Researcher: The target is a DUF86 domain-containing protein from Neisseriaceae.

Target sequence: MKIDRRQDYLSHIRKAAQNAIDFNQGLLLSDFLADERTQQATVMSLLIVGEAAAKLVNDYPEFTEANAHIPWHSMRGMRNRIAHGYFDIDWTVVWQTVQTALPDLLDKLVDVRGLK

Starting minibinder sequence: QKKKEKKKKILLDLLQALKELKEEVAEALFEEENSSSNSSNETQDEYDELAFEIFLLSKQVKSALKNKNFDEEKIARWEKILIKIISKFEKLKQ

Structure prediction before any mutation:
Amino acid sequence: MKIDRRQDYLSHIRKAAQNAIDFNQGLLLSDFLADERTQQATVMSLLIVGEAAAKLVNDYPEFTEANAHIPWHSMRGMRNRIAHGYFDIDWTVVWQTVQTALPDLLDKLVDVRGLK
Amino acid sequence: QKKKEKKKKILLDLLQALKELKEEVAEALFEEENSSSNSSNETQDEYDELAFEIFLLSKQVKSALKNKNFDEEKIARWEKILIKIISKFEKLKQ
Repeated sequence: MKIDRRQDYLSHIRKAAQNAIDFNQGLLLSDFLADERTQQATVMSLLIVGEAAAKLVNDYPEFTEANAHIPWHSMRGMRNRIAHGYFDIDWTVVWQTVQTALPDLLDKLVDVRGLK
Repeated sequence: QKKKEKKKKILLDLLQALKELKEEVAEALFEEENSSSNSSNETQDEYDELAFEIFLLSKQVKSALKNKNFDEEKIARWEKILIKIISKFEKLKQ
């Protein structure tokens, strides 16, 4: 019997995205670039978002197709981009993701269809 | 005033190009998923990374337009990023 993990994965996405935003609240880019602890916490949060999105796309393709307004492939791409360059992470890209992409993602996650 | 309107025009053109590219990448991903067994996961991963890069750049351009913050250095950087995205996409389509 398969356990439905969609709500669990969505919960992980929402929490990790919010955590990354919260960790960086009130910081300037220069603060972020000098703060290794916040950098590491932020990257971990982004990897969680991308991994959970990958699980949803791979395991629940009908669900992700029904919710095409949510950028599933961009979230997987984010994880791949970070994982492929973890020895040479572009911290400006990480910062920009938190500042501009994650708020948009959370807004889109308010409207999820087919969870029953 | 005139310089500000020129920068705004450049940003609007960037956003339109990104919108078109987003649709092309989405179509390519759909075709890749419907391809025969010759499709590779590496190609899907590269299209996913393009989708992320397009999405991120789009959000930065939209934010600059909303805030009316027309920084010449950022705009030039965004233009270079768009060119790289297009080049990468063209290579993937071969």

All structures and outcomes here are computed predictions, not experimental measurements.

What does Leu56→Ile, in the binder's second helix, do?

Modeller: It is predicted to be very harmful. Leu56 rests against the target's Gln96 and Thr97, and the mutant has no reliable binding pose. Isoleucine is just as greasy but branches closer to the backbone, so shape probably matters here.

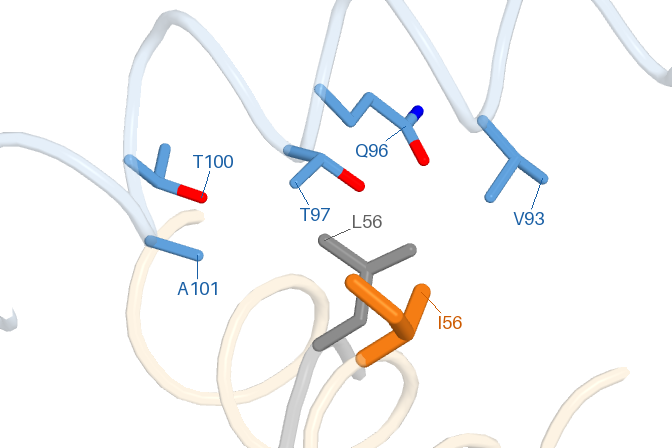
Leu56→Ile near the target's Gln96 and Thr97, with the old side chain in gray, the new one in orange and target residues in blue. The close-ups each come from a single predicted structure, whose polar contacts are dashed; the description keeps to bonds found in a majority of the models.

Researcher: And Leu56→Glu?

Modeller: This too is predicted to be very harmful, leaving the binder's placement uncertain. Glutamate puts a charge where leucine offers a nonpolar surface to the target's Gln96 and Thr97. Both mutants suggest a need for leucine's particular fit.

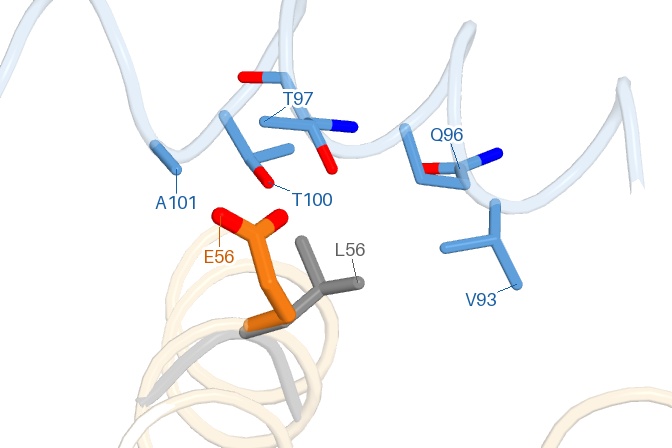
Leu56→Glu laid onto the parent's pose, near the target's Gln96 and Thr97.

Researcher: What about Gln60→Lys, one turn along?

Modeller: The prediction is strongly harmful. The binder's Gln60 lies against the target's Gln96, and with lysine no convincing complex forms. A longer, charged side chain may suit that neutral patch poorly, though one contact hardly explains so large an effect.

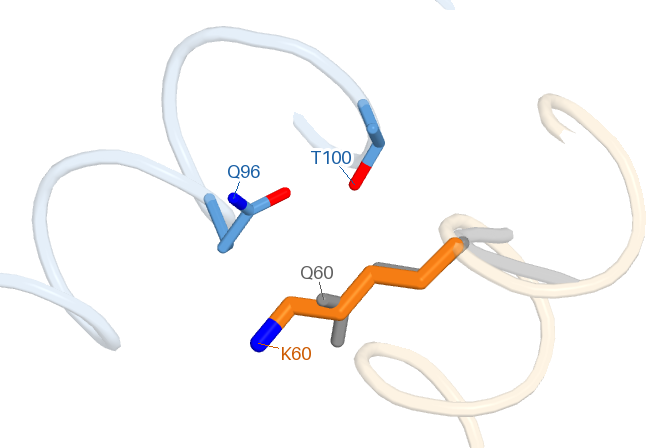
Gln60→Lys laid onto the parent's pose, beside the target's Gln96 and Thr100.

Researcher: How does Glu33→Leu fare in the first helix?

Modeller: It is predicted to be harmless. Glu33 only grazes the target's His73, and leucine makes no lasting contact. The binder's Glu49 also loses a hydrogen bond to the target's His84, and its Ala51 stops touching His73, at no apparent cost. The parent stays.

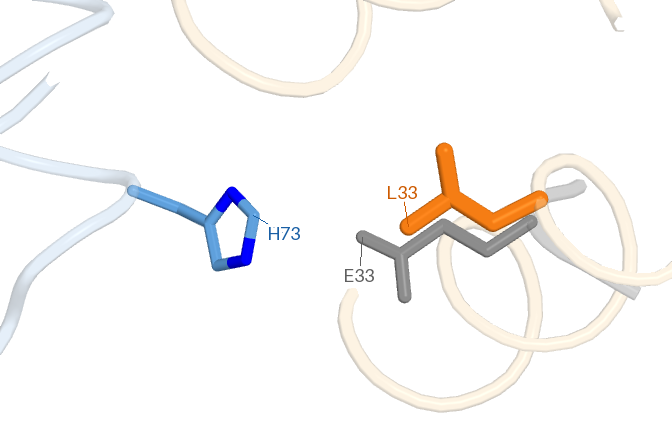
Glu33→Leu near the target's His73.

Researcher: Back in the second helix, what happens with Phe52→Leu?

Modeller: That is predicted to do great harm. The Phe52 ring nestles among the target's Ser74, Gly77, Met78, Arg81, Val93 and Thr97, while the mutant finds no dependable pose. Glycine's lack of a side chain leaves room on the target helix, which leucine is probably too small to fill.

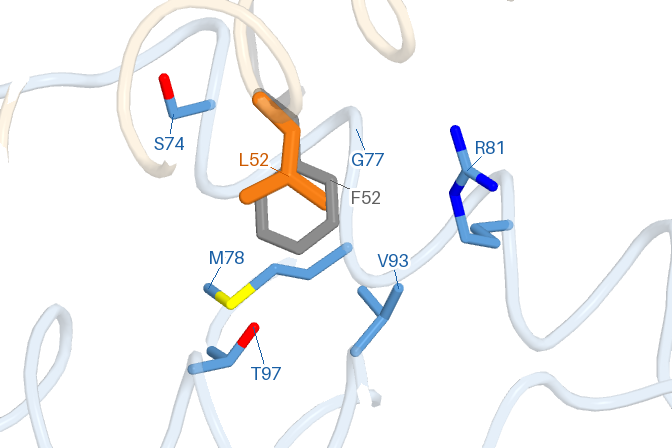
Phe52→Leu among the target's Ser74, Gly77, Met78, Arg81, Val93 and Thr97.

Researcher: And Asp45→Asn, earlier in that helix?

Modeller: Harmless, by prediction, so the parent is retained. Asparagine keeps aspartate's hydrogen bond to the target's Asn80, suggesting that the charge is dispensable. The binder's Glu49 and Ala51 again lose their respective contacts with the target's His84 and His73.

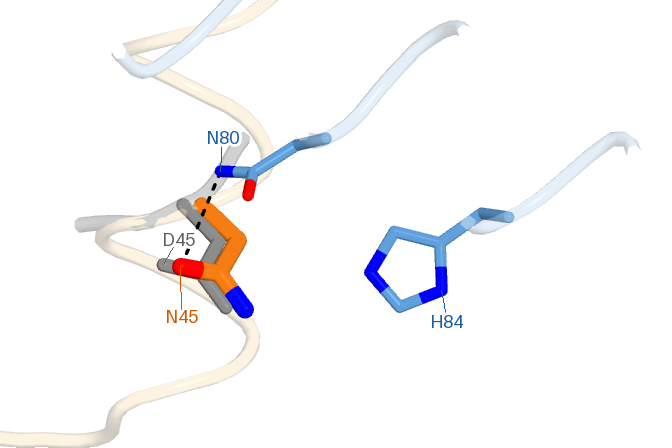
Asp45→Asn beside the target's Asn80 and His84.

Researcher: What comes of Phe55→Trp?

Modeller: It is predicted to be very helpful, and this mutant becomes the parent. Phe55 packs against the target's Pro71, Ser74 and Ala101. Tryptophan keeps those contacts, reaches Leu105 and hydrogen-bonds to Asp104. Its larger ring system and NH donor seem well matched to a nonpolar patch with an acidic edge. The binder's Glu49 and Ala51 also gain packing against the target's Gly77 and Ser74, respectively.

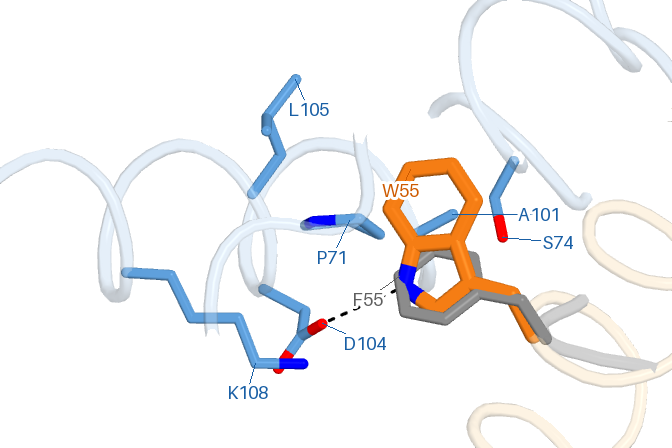
Phe55→Trp among the target's Pro71, Ser74, Ala101, Asp104 and Leu105.

Researcher: Does Lys88→Thr, in the third helix, change anything?

Modeller: It is predicted to be neutral and is not carried forward. Neither side chain makes a sustained contact with the target, which likely explains the indifference.

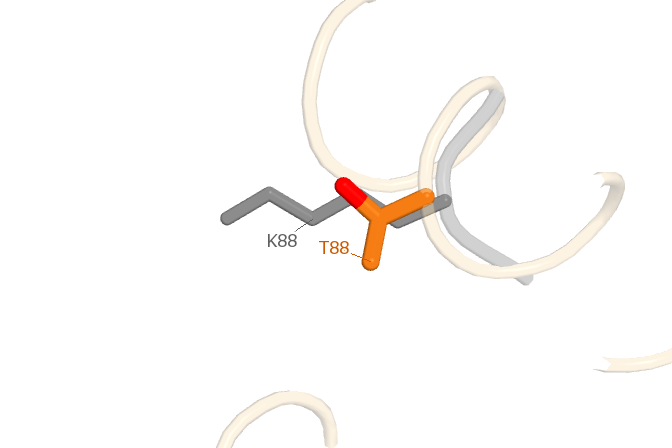
Lys88→Thr, with no target residue close enough to be drawn.

Researcher: What about Trp55→Met?

Modeller: The predicted effect is severely harmful. No trustworthy pose remains once the ring that spans the target's Pro71 to Leu105 patch is gone. Flexible methionine offers neither a flat face nor a donor for the target's Asp104. Since phenylalanine supports a pose without that hydrogen bond, aromatic bulk looks like the basic requirement.

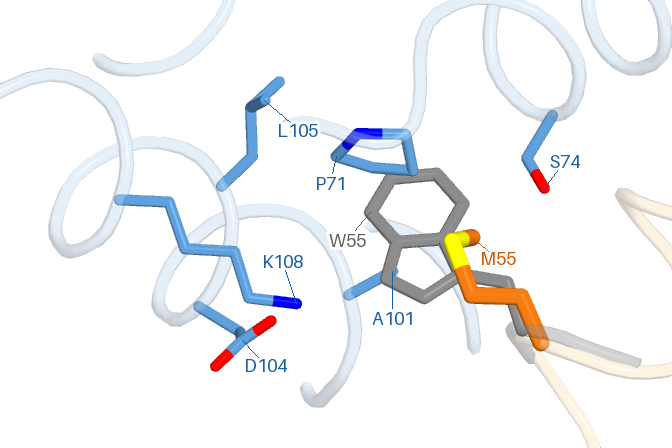
Trp55→Met among the target's Pro71, Ser74, Ala101, Asp104 and Leu105.

Researcher: And Phe52→Arg?

Modeller: That mutation is predicted to be very harmful, with no clear docking arrangement. It would put a positive charge by the target's Met78 and Val93, close to the positive Arg81. Together with the leucine result, this suggests the site wants a broad, nonpolar ring.

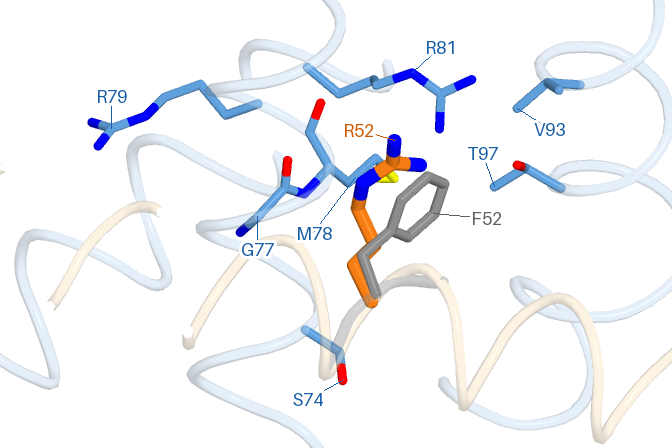
Phe52→Arg laid onto the parent's pose, near the target's Gly77, Met78, Arg81 and Val93.

Researcher: How does Ala51→Tyr, next door, turn out?

Modeller: It is predicted to be harmless, and the parent stands. Like alanine, tyrosine touches the target's His73 and Ser74 and keeps a backbone hydrogen bond to Ser74. The binder's Asp45 gains packing on the target's Asn80, while its Leu29 and Glu33 lose contacts with His73. The extra bulk seems to bring no net gain.

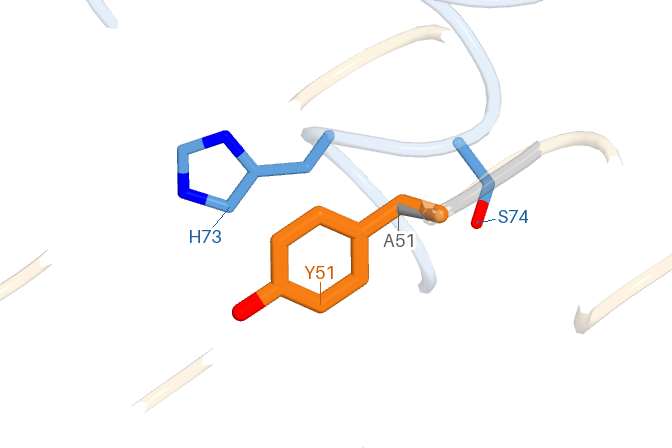
Ala51→Tyr beside the target's His73 and Ser74.

Researcher: What does Lys59→Ser do in the same helix?

Modeller: This one is predicted to be helpful and joins Trp55 in the new parent. Lys59 packs on the target's Thr100 and forms a salt bridge with Asp104, but sits near the like-charged Lys108. Serine packs against the target's Thr100 and Ala101, hydrogen-bonding to the former and to the latter's backbone.

The binder's Lys62 takes over both the salt bridge and the proximity to Lys108, so relief of repulsion is a doubtful explanation. A closer fit seems likelier, since the binder's Trp55 now also reaches the target's Met75, although its Asp48 loses packing on the target's His73.

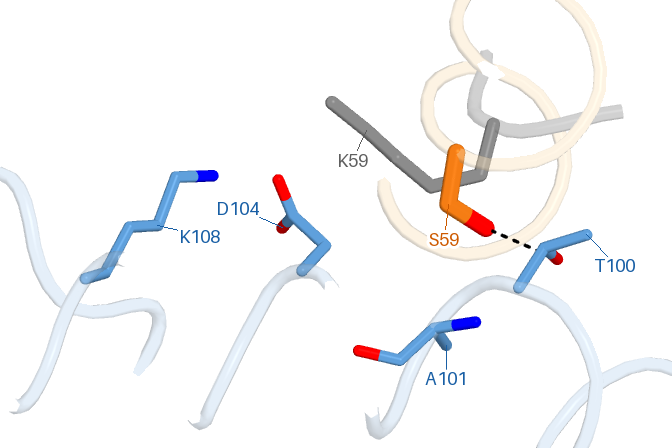
Lys59→Ser near the target's Thr100, Ala101, Asp104 and Lys108.

Researcher: And Asp48→Thr, further up that helix?

Modeller: It is predicted to be neutral, so aspartate stays. Threonine still packs on the target's Arg76 but trades the salt bridge for a hydrogen bond to Asn80. The binder's Glu49 and Phe52 also gain packing against the target's Arg81. These gains may offset the lost charge pair.

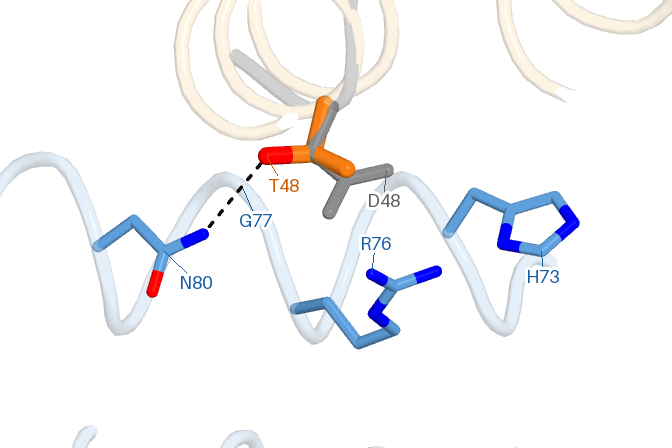
Asp48→Thr near the target's Arg76 and Asn80.

Researcher: What about Ala51→Ser?

Modeller: The prediction is harmless, and the parent is unchanged. Serine preserves the packing and backbone hydrogen bond with the target's Ser74 and adds contact with His73. A bond made through the backbone may explain why alanine, serine and tyrosine all serve.

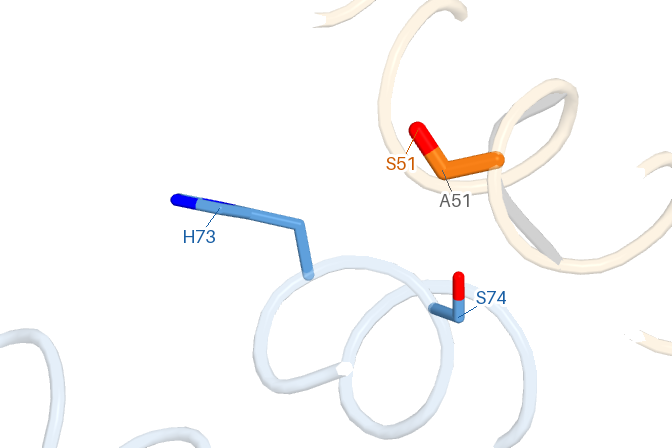
Ala51→Ser beside the target's His73 and Ser74.

Researcher: How does Leu29→Met behave in the first helix?

Modeller: It is predicted to be harmless but is not adopted. Both side chains lean on the target's His73, a contact that apparently tolerates either nonpolar shape.

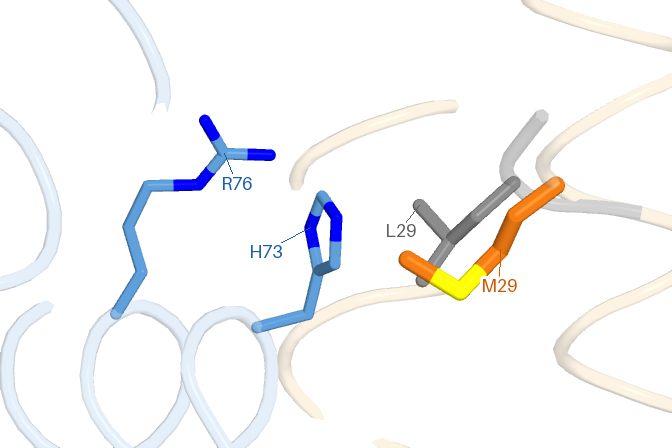
Leu29→Met near the target's His73 and Arg76.

Researcher: And Glu53→Asp, in the second helix?

Modeller: Its predicted effect is neutral, and glutamate remains. The shorter acid still forms the salt bridge with the target's Arg81, so exact length seems unimportant. The binder's Glu49 gains packing on Arg81, while its Lys88 comes near that same positive charge.

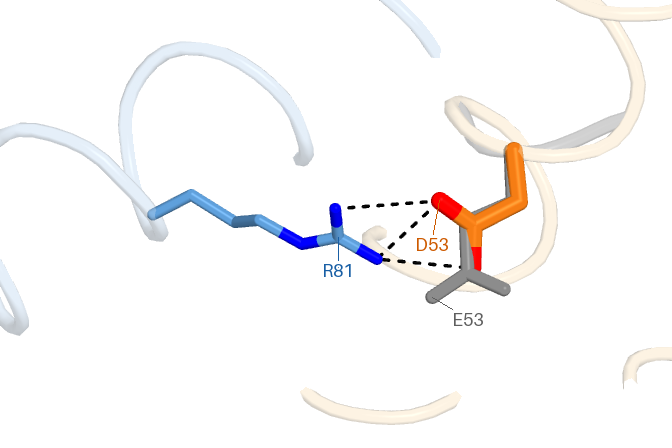
Glu53→Asp beside the target's Arg81.

Researcher: Which design comes out best overall?

Modeller: The one carrying Phe55→Trp/Lys59→Ser, which is predicted to be far better than the start and has a confidently modelled interface.

Final sequence: QKKKEKKKKILLDLLQALKELKEEVAEALFEEENSSSNSSNETQDEYDELAFEIWLLSSQVKSALKNKNFDEEKIARWEKILIKIISKFEKLKQ

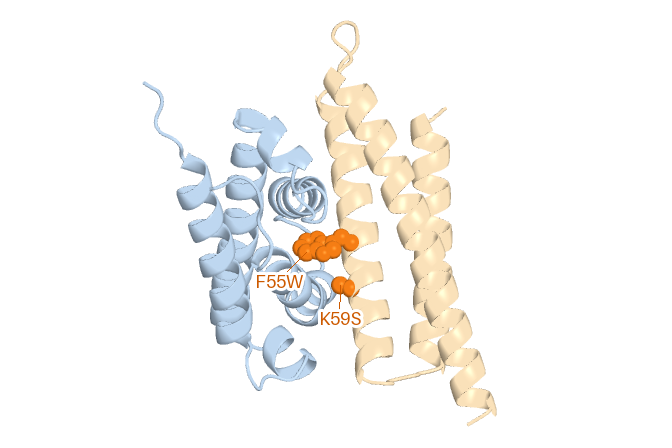
The whole final complex, with the target in pale blue, the binder in pale orange and the side chains that differ from the start as orange spheres.

Researcher: So what does this target want from a binder?

Modeller: The predictions favor one helix, here the binder's second, carrying two aromatic anchors. Phenylalanine at 52 covers the target's Gly77, Met78 and Val93. Tryptophan at 55 lies between the target's Pro71 and Leu105 and hydrogen-bonds to Asp104. Further along, the predictions favor leucine at 56 against the target's Gln96 and Thr97, a small polar serine at 59 against Thr100 and Ala101, and glutamine at 60 by Gln96.

The surrounding positions look more forgiving. Either acid at binder position 53 pairs with the target's Arg81, and 45 and 48 accept neutral polar side chains. Positions 29, 33, 51 and 88 tolerate the changes tried, without benefit.

The predictions argue against giving up the aromatic rings at 52 and 55, swapping Leu56 for isoleucine, or introducing charge as Arg52, Glu56 or Lys60.